The target is a Eubacteriales protein annotated as "Transposase and inactivated derivatives", possibly a single domain of it.

Target sequence: MHDYNTILGVIELRLSKVSYDSVQKRYRIGRSGIALIMNRYKDSGLSLDDLRQMPASKVVDLIYPKENLRHKDIPLPDFEKIHEQMIQMGKHADLSFLWIDYKKEHPNGYQLAQFYKLYRDFMVDTYGTSKTSMPVERIPGEKMYIDWL

Starting nanobody, numbered sequentially along the chain: QVQLQESGGGLVQPGSSLRLSCAASGFTTDDSSMHWVRQAPGKGPEWVSIIIVSRGATNYATSVKGRFSISRDNPSKTLYLQMNSLRPEDSAVYYCARPDRGNFDGDLLGVFPKRGQGTQVTVSS

Folding the sequences together gives this model.
């Protein structure tokens, strides 16, 4: 769980298309934490200016609702691992197979539509597949996944 | 190449049951997921259920779990959706669908471009 300044800072940088790596270094936040913040922001329908005009506690509650004992029970998918699996499946890839595996392990996990939306958001935010650049983090010798989505 | 045809819809009273069918032509027995998706008038599409025959796996939207059952008849390769305890909010056009493996853009119907023309289910008190 992150504070108000981290929440707004992450949103501002990601809207300005600053890479996940740079945001992680700036705010000491993991990729899954960034994805959670951005998804909740997008689902809210509010602008960044709207958030700045809200009380800090309400912004934190929007991202981390207190009734989130149920939210804390919703495991965030490991989208980096899921992405690696999609690469390995190649043209036979079917994201719903990976969703089925996720739901077997986490019966209270995200439903299919939300899982697809979160993966799409992860792909756009991390790799910018529809943008002017495609930043890809690679370990030398590993397969490179660059497939226009 | 694959053509999908839904059938079995109708007008029924609340609490009734219906079984929808999805016939496929040109379909091979590849290891793909099969889905039911529905859309009510004036609303966005809603995912309903998945089956992966090769893994014996099924799952359902929370709104239909316990009332609906997805299955496939292996000899005919026909996909079914058994709908029990129907409610007025289940009224929609129902589509059987396969996902596009490389396209995650757009709304839910954009994710499932390979679908039939749909079958209308109307639950009216």
């Amino acid at each position: 769980m992150h504070d108000y300044n981290t929440i707004l800072g992450v949103i501002e940088l990601r809207l300005s298309k600053v890479s996940y790596d740079s945001v992680q270094k700036r705010y000491r936040i993991g990729r899954s934490g960034i994805a959670l913040i951005m998804n909740r922001y997008k689902d809210s329908g509010l602008s960044l200016d709207d958030l700045r005009q809200m009380p800090a506690s309400k912004v934190v509650d929007l991202i981390y609702p207190k009734e989130n004992l149920r939210h804390k029970d919703i495991p965030l998918p490991d989208f980096e691992k899921i992405h690696e699996q999609m690469i390995q499946m190649g043209k036979h890839a079917d994201l719903s197979f990976l969703w089925i595996d996720y739901k077997k392990e986490h019966p209270n996990g995200y439903q299919l539509a939300q899982f697809y939306k979160l993966y799409r958001d992860f792909m756009v935010d991390t790799y910018g597949t529809s943008k002017t650049s495609m930043p890809v983090e690679r370990i030398p010798g590993e397969k490179m996944y660059i497939d226009w989505l | 190449q694959v053509q999908l045809q839904e059938s079995g819809g109708g007008l029924v009273q609340p609490g009734s049951s219906l079984r929808l069918s999805c016939a496929a032509s040109g379909f091979t027995t590849d290891d793909s997921s099969m889905h039911w998706v529905r859309q009510a008038p004036g609303k966005g599409p809603e995912w309903v259920s998945i089956i992966i025959v090769s893994r014996g796996a099924t799952n359902y939207a929370t709104s239909v779990k316990g009332r609906f059952s997805i299955s496939r008849d292996n000899p005919s390769k026909t996909l079914y959706l058994q709908m029990n305890s129907l409610r007025p909010e289940d009224s929609a056009v129902y589509y059987c669908a396969r996902p596009d493996r490389g396209n995650f853009d757009g709304d839910l119907l954009g994710v499932f471009p390979k679908r039939g023309q749909g079958t209308q289910v109307t639950v009216s008190s």

Every structure and binding outcome here is predicted from a model of the interface, not measured.

## Mutant 1: Arg101Tyr

Does Arg101Tyr, in CDR3, enhance predicted affinity over the starting design?

Prediction: No, affinity is diminished. Arg101 lies against the target's His92 and Ala93 and hydrogen-bonds to the His92 backbone. Tyrosine gives no reliable pose, perhaps because its bulky ring fits poorly here.

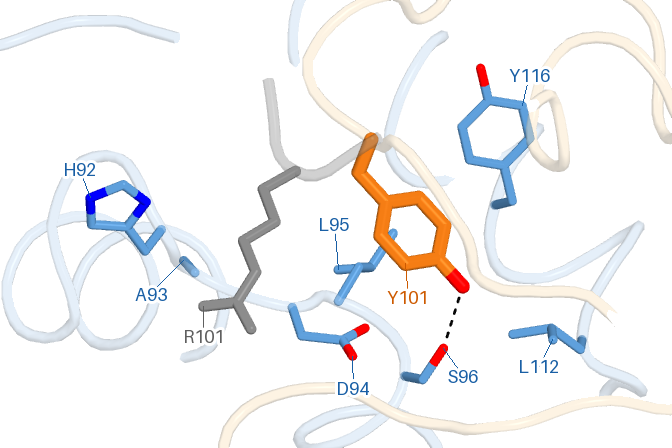
Arg101Tyr, with the old side chain gray, the new one orange, and target residues, including His92 and Ala93, blue. Here and below, any dashes link polar atoms that lie close in one sampled model; the text counts only contacts that most of the models share.

## Mutant 2: Arg101Pro and Leu109Trp

Would Arg101Pro and Leu109Trp, both in CDR3, leave modeled binding unaffected?

Prediction: No, binding would rise. Proline gives up arginine's hydrogen bond and only grazes the target's Lys91, Ala93 and Met134. Neither residue at binder position 109 makes lasting contact with the target. The contacts don't explain the gain, and neither mutation can be credited alone. This double mutant becomes the parent.

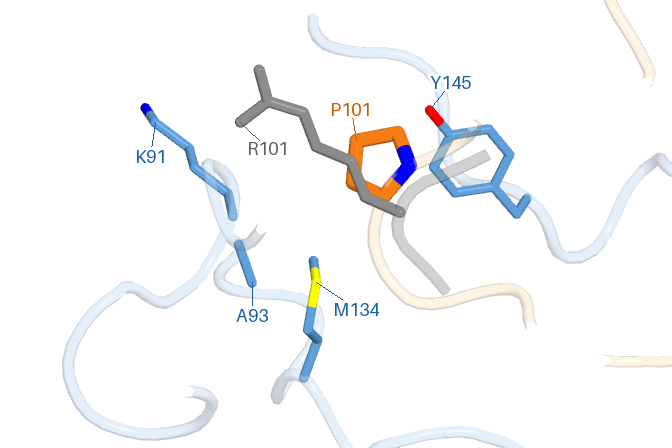
Arg101Pro near target Lys91, Ala93 and Met134, with the old binder overlaid on the new pose.

## Mutant 3: Leu108Asp

Is it true that Leu108Asp, in CDR3, would impair predicted recognition of the target?

Prediction: True, recognition would be impaired. Leucine brushes the target's Ala113, whereas aspartate finds no stable partner, and binder Phe112 loses contact with target Leu112. A charge probably suits this nonpolar spot poorly.

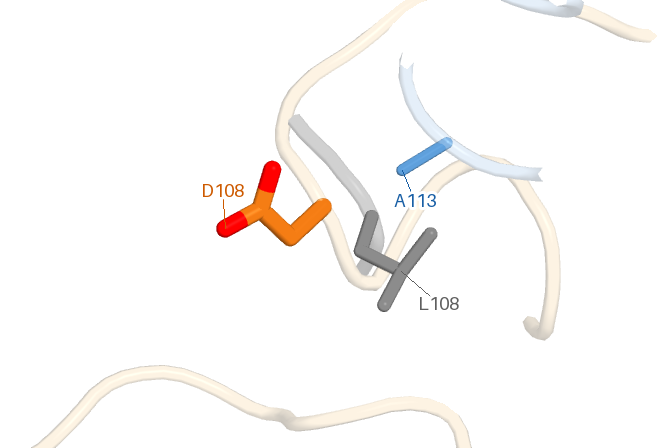
Leu108Asp beside target Ala113.

## Mutant 4: Ile50Thr and Val111Leu

Is a mutant with Ile50Thr in CDR2 and Val111Leu in CDR3 expected to bind worse?

Prediction: Yes, far worse. In the parent, Ile50 rests on the target's Ile100 and Val111 on its Tyr116. The mutant cannot be placed with confidence. Threonine may weaken a hydrophobic contact, or leucine may crowd one, but their effects can't be separated.

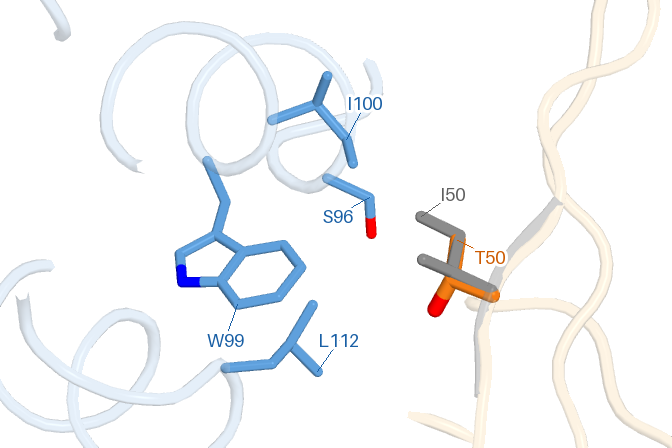
Ile50Thr overlaid on the parent's pose, near target Ser96, Trp99 and Ile100.

## Mutant 5: Pro99Tyr and Gly106Val

Do Pro99Tyr and Gly106Val, in CDR3, improve the modeled fit?

Prediction: No, binding worsens sharply. Pro99 lightly touches the target's Asp94 and Tyr116, while the Gly106 backbone hydrogen-bonds to target Arg120. No convincing pose remains after the swap. Proline and glycine both have unusual backbone preferences, so either replacement might distort the loop.

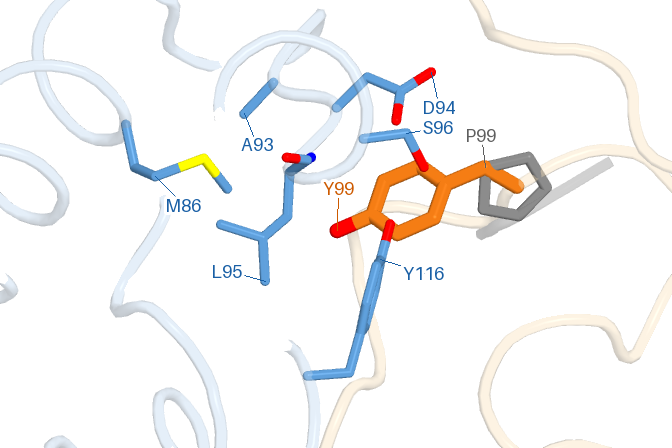
Pro99Tyr overlaid on the parent's pose, with target residues including Asp94 and Tyr116.

## Mutant 6: Ser33Arg

Does Ser33Arg, in CDR1, show higher predicted affinity than the parent?

Prediction: No, much lower. Ser33 hydrogen-bonds to the target's Asp94 through both backbone and side chain. Arginine looks like a natural partner for aspartate, yet the model finds no dependable pose. The site probably lacks room for it.

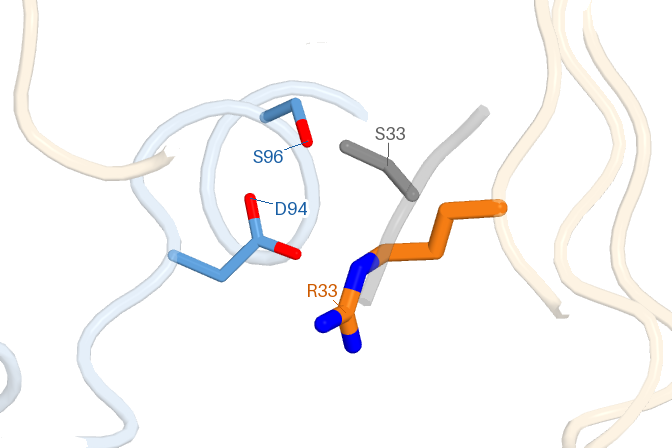
Ser33Arg beside target Asp94 and Ser96.

## Mutant 7: Leu108Tyr

Would Leu108Tyr, in CDR3, leave computed binding as it is?

Prediction: No, binding would drop steeply. Tyrosine presses on the target's Ala113, which leucine only skims. Binder Thr62 gains a hydrogen bond to target Gln111, and binder Phe104 reaches target Ser130. However, the binder's Tyr60 loses its backbone hydrogen bond to Gln111, and its Phe112 leaves target Leu112. The larger ring may nudge the framework out of its preferred position.

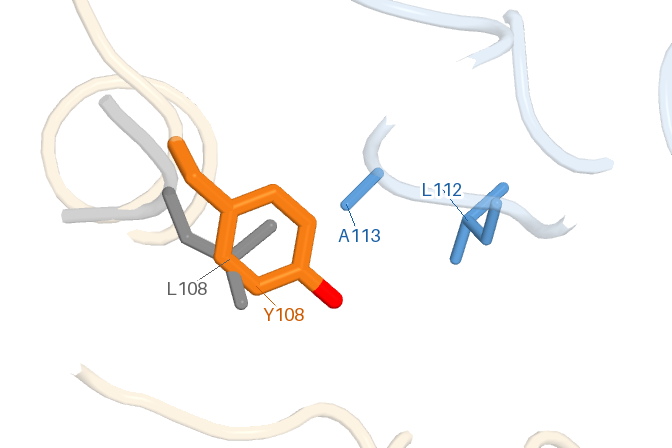
Leu108Tyr near target Leu112 and Ala113.

## Mutant 8: Ile52Phe

Is Ile52Phe, in CDR2, going to weaken modeled binding?

Prediction: Yes, greatly. Ile52 nestles against the target's Phe97 and Ile100, while phenylalanine leaves the pose uncertain. Both side chains are hydrophobic, so shape is the likelier problem.

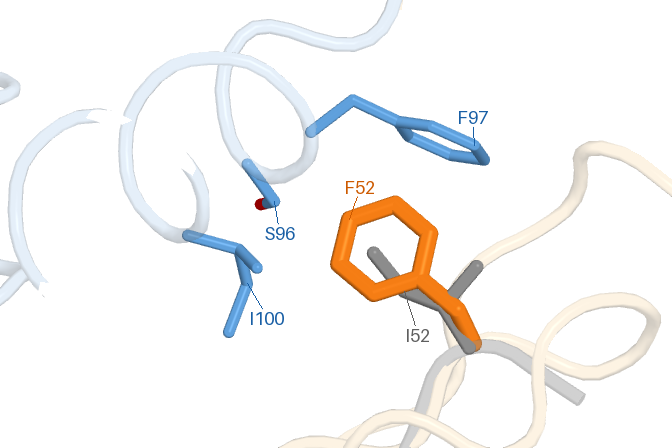
Ile52Phe overlaid on the parent's pose, near target Phe97 and Ile100.

## Mutant 9: Ile52Tyr

Does Ile52Tyr improve predicted complementarity?

Prediction: No, binding becomes much worse. Isoleucine's contacts with target Phe97 and Ile100 again give way to an unresolved pose. With or without a hydroxyl, an aromatic ring seems too large here.

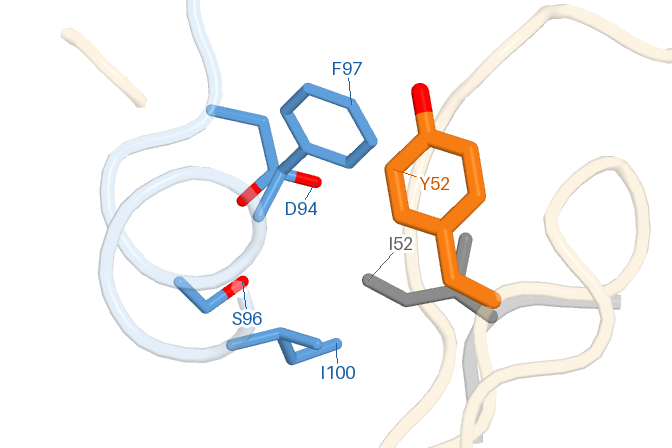
Ile52Tyr among target Asp94, Ser96, Phe97 and Ile100.

## Mutant 10: Ser32Tyr

Does Ser32Tyr, in CDR1, enhance computed affinity over the parent?

Prediction: Yes, affinity is enhanced. Like serine, tyrosine only brushes the target's Asp94 and Phe97, but neighboring binder Ser33 now sits against Phe97. The benefit may therefore be indirect, through a small adjustment of the loop. Ser32Tyr joins the parent.

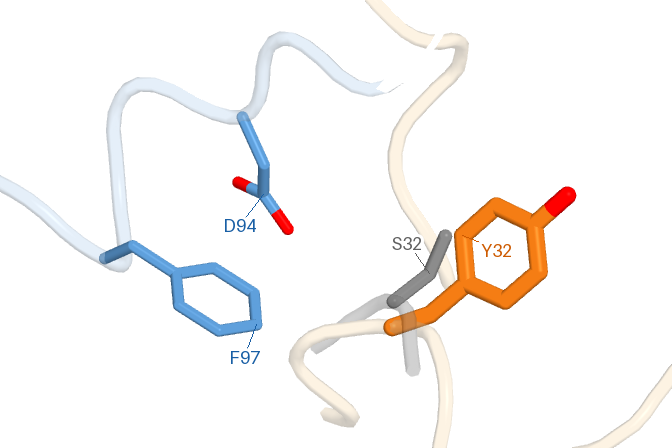
Ser32Tyr beside target Asp94 and Phe97.

## Mutant 11: Ala57Trp and Asn59Phe

Does pairing Ala57Trp with Asn59Phe, in CDR2, raise predicted affinity?

Prediction: No, affinity falls a long way. Ala57 just reaches the target's Ile100 and Lys104, and Asn59 lies against its Trp99. With two large rings in their place, no trustworthy pose emerges. Crowding is plausible, though either mutation could be responsible.

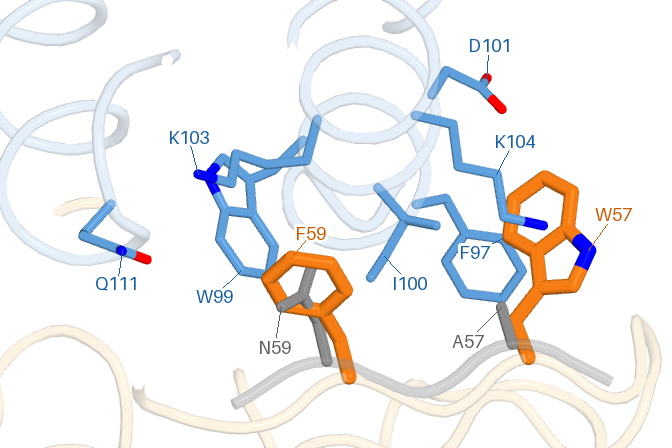
Ala57Trp and Asn59Phe, with target residues including Trp99, Ile100 and Lys104.

## Mutant 12: Pro101Met

Is it true that Pro101Met, in CDR3, would leave modeled binding unaffected?

Prediction: No, binding would drop sharply. In the current parent, Pro101 rests on the target's His92. Methionine merely grazes target Met86, Ala93 and Thr132, and the pose shifts. Binder Gly102 loses its backbone hydrogen bond with Ala93, while binder Ser33 and Phe104 part from target Phe97 and Met123, respectively. Proline's compact, rigid ring may help hold the loop in place.

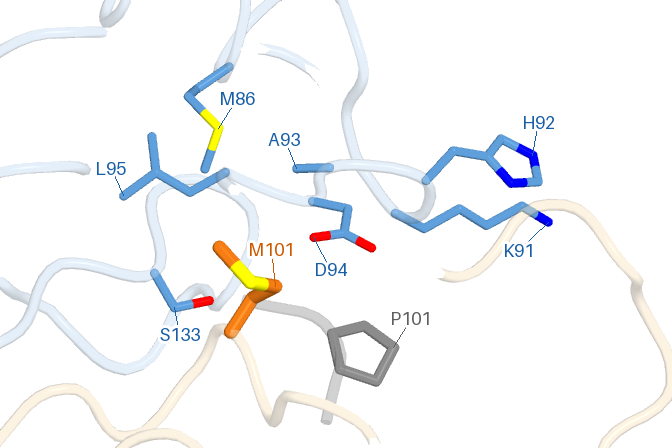
Pro101Met, with target residues including Met86, His92 and Ala93.

## Mutant 13: Gly106Ser

Would Gly106Ser, in CDR3, impair predicted recognition?

Prediction: No, recognition would improve. Glycine's backbone hydrogen bond to the target's Arg120 is replaced by serine packing against target Lys117 and Arg120. Binder Gly102 and Phe104 gain backbone-to-backbone hydrogen bonds with target Met134 and Thr132, respectively, and Phe104 also meets target Thr129.

In exchange, Phe104 gives up its contact with target Tyr116 and its hydrogen bond to Arg120, and binder Phe112 leaves target Leu112. The new backbone pairing plausibly outweighs these losses. Gly106Ser is carried forward.

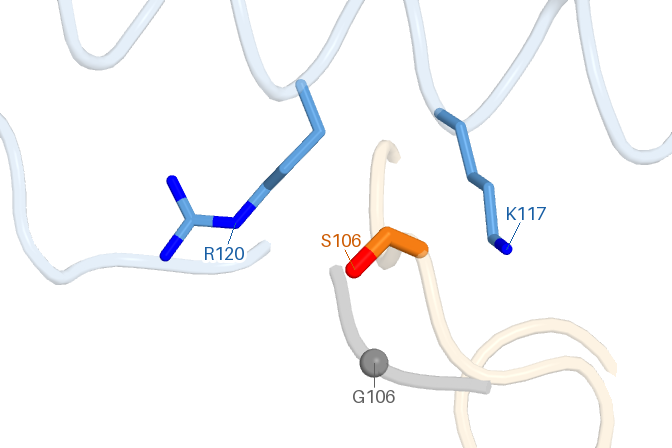
Gly106Ser near target Lys117 and Arg120, with the old binder overlaid on the new pose.

## Mutant 14: Ser33Asn

Is the CDR1 mutant Ser33Asn expected to bind worse?

Prediction: Yes, much worse. Ser33 hydrogen-bonds to the target's Asp94 and touches its Phe97. Asparagine can form hydrogen bonds too, yet like arginine it yields no reliable pose, suggesting that serine's small size matters.

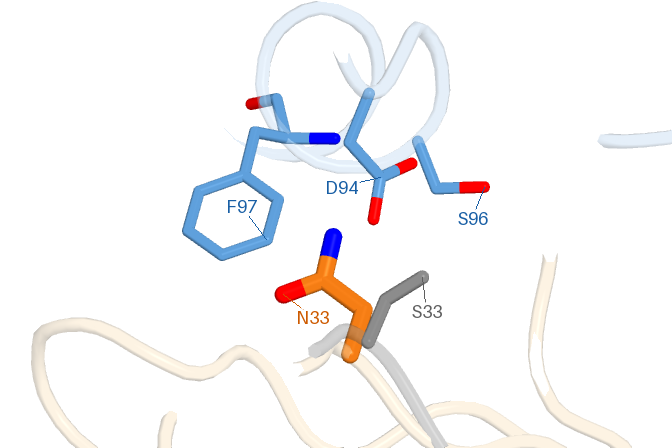
Ser33Asn overlaid on the parent's pose, near target Asp94, Ser96 and Phe97.

## Mutant 15: Asn59Ile

Does Asn59Ile, in CDR2, improve the computed fit?

Prediction: No, binding worsens greatly. Asn59 leans on the target's Trp99, and with isoleucine the model cannot settle on a pose. A flat, polar amide may suit this site better than a branched hydrocarbon.

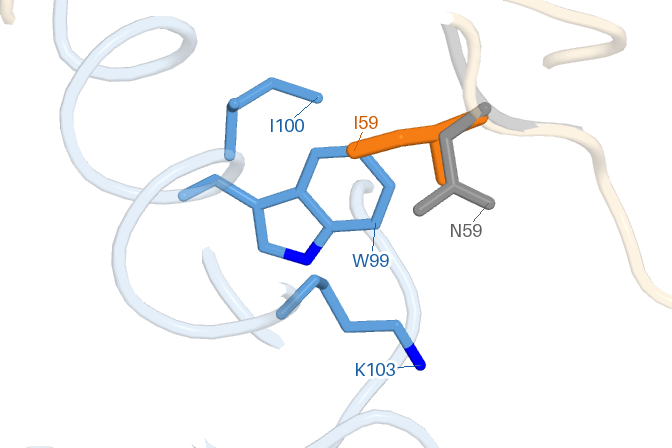
Asn59Ile overlaid on the parent's pose, near target Trp99, Ile100 and Lys103.

## Mutant 16: Thr58Ile

Does Thr58Ile, in CDR2, enhance predicted affinity over the parent?

Prediction: No, affinity is comparable. Threonine hardly reaches the target's Ile100, and isoleucine makes no consistent contact, so this side chain probably contributes little. Binder Pro101 picks up a contact with target Val136, but the mutation is not kept.

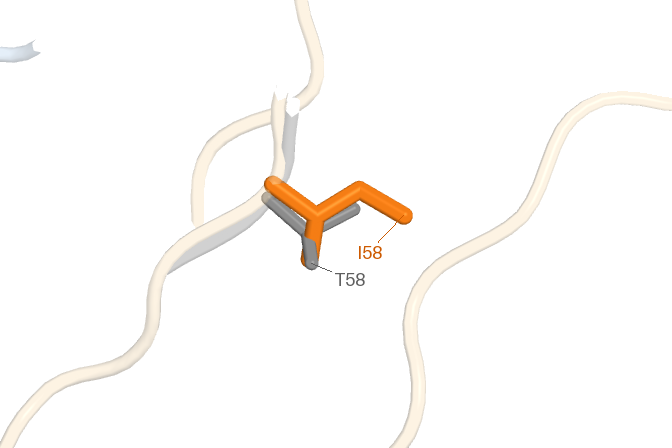
Thr58Ile, with no target residue close enough to draw.

## What this target wants

The best design is mutant 13, which carries Ser32Tyr, Arg101Pro, Gly106Ser and Leu109Trp. It is predicted to bind far better than the start, with a confidently modeled interface.

Final sequence: QVQLQESGGGLVQPGSSLRLSCAASGFTTDDYSMHWVRQAPGKGPEWVSIIIVSRGATNYATSVKGRFSISRDNPSKTLYLQMNSLRPEDSAVYYCARPDPGNFDSDLWGVFPKRGQGTQVTVSS

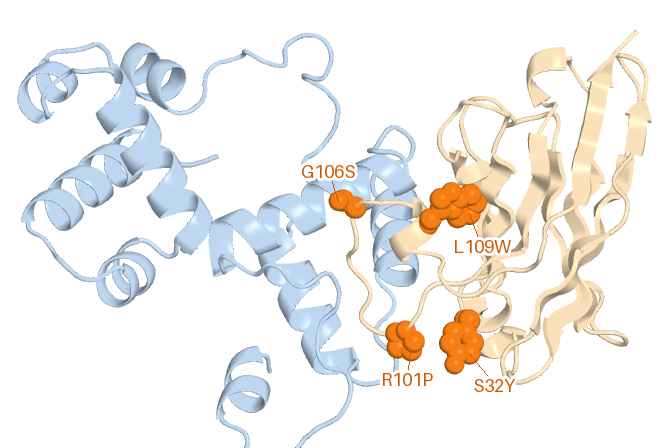
The final complex, with the target pale blue, the binder pale orange and side chains that differ from the start as orange spheres.

The predictions favor a close fit around the target's helical Phe97, Trp99 and Ile100. The binder supplies aliphatic Ile50, Ile52 and Ala57, while its Trp47 and Asn59 cover Trp99 and its Arg55 forms a salt bridge with target Asp101. Small, polar Ser33 hydrogen-bonds to target Asp94, and the binder's Tyr60 backbone to target Gln111.

In CDR3, the models favor proline at 101, serine at 106, and backbone hydrogen bonds from Gly102, Phe104 and Asp105 to the target's loops. Aromatic Phe104 packs broadly, including against target Tyr119, Arg120 and Met123, while aliphatic Leu108 and Val111 meet target Ala113 and Tyr116.

On the binder, the predictions argue against larger residues at 33, aromatics at 52, isoleucine at 59, tyrosine or methionine at 101, and aspartate or tyrosine at 108. Added bulk appears best tolerated at positions with little direct target contact, such as 32 and 109.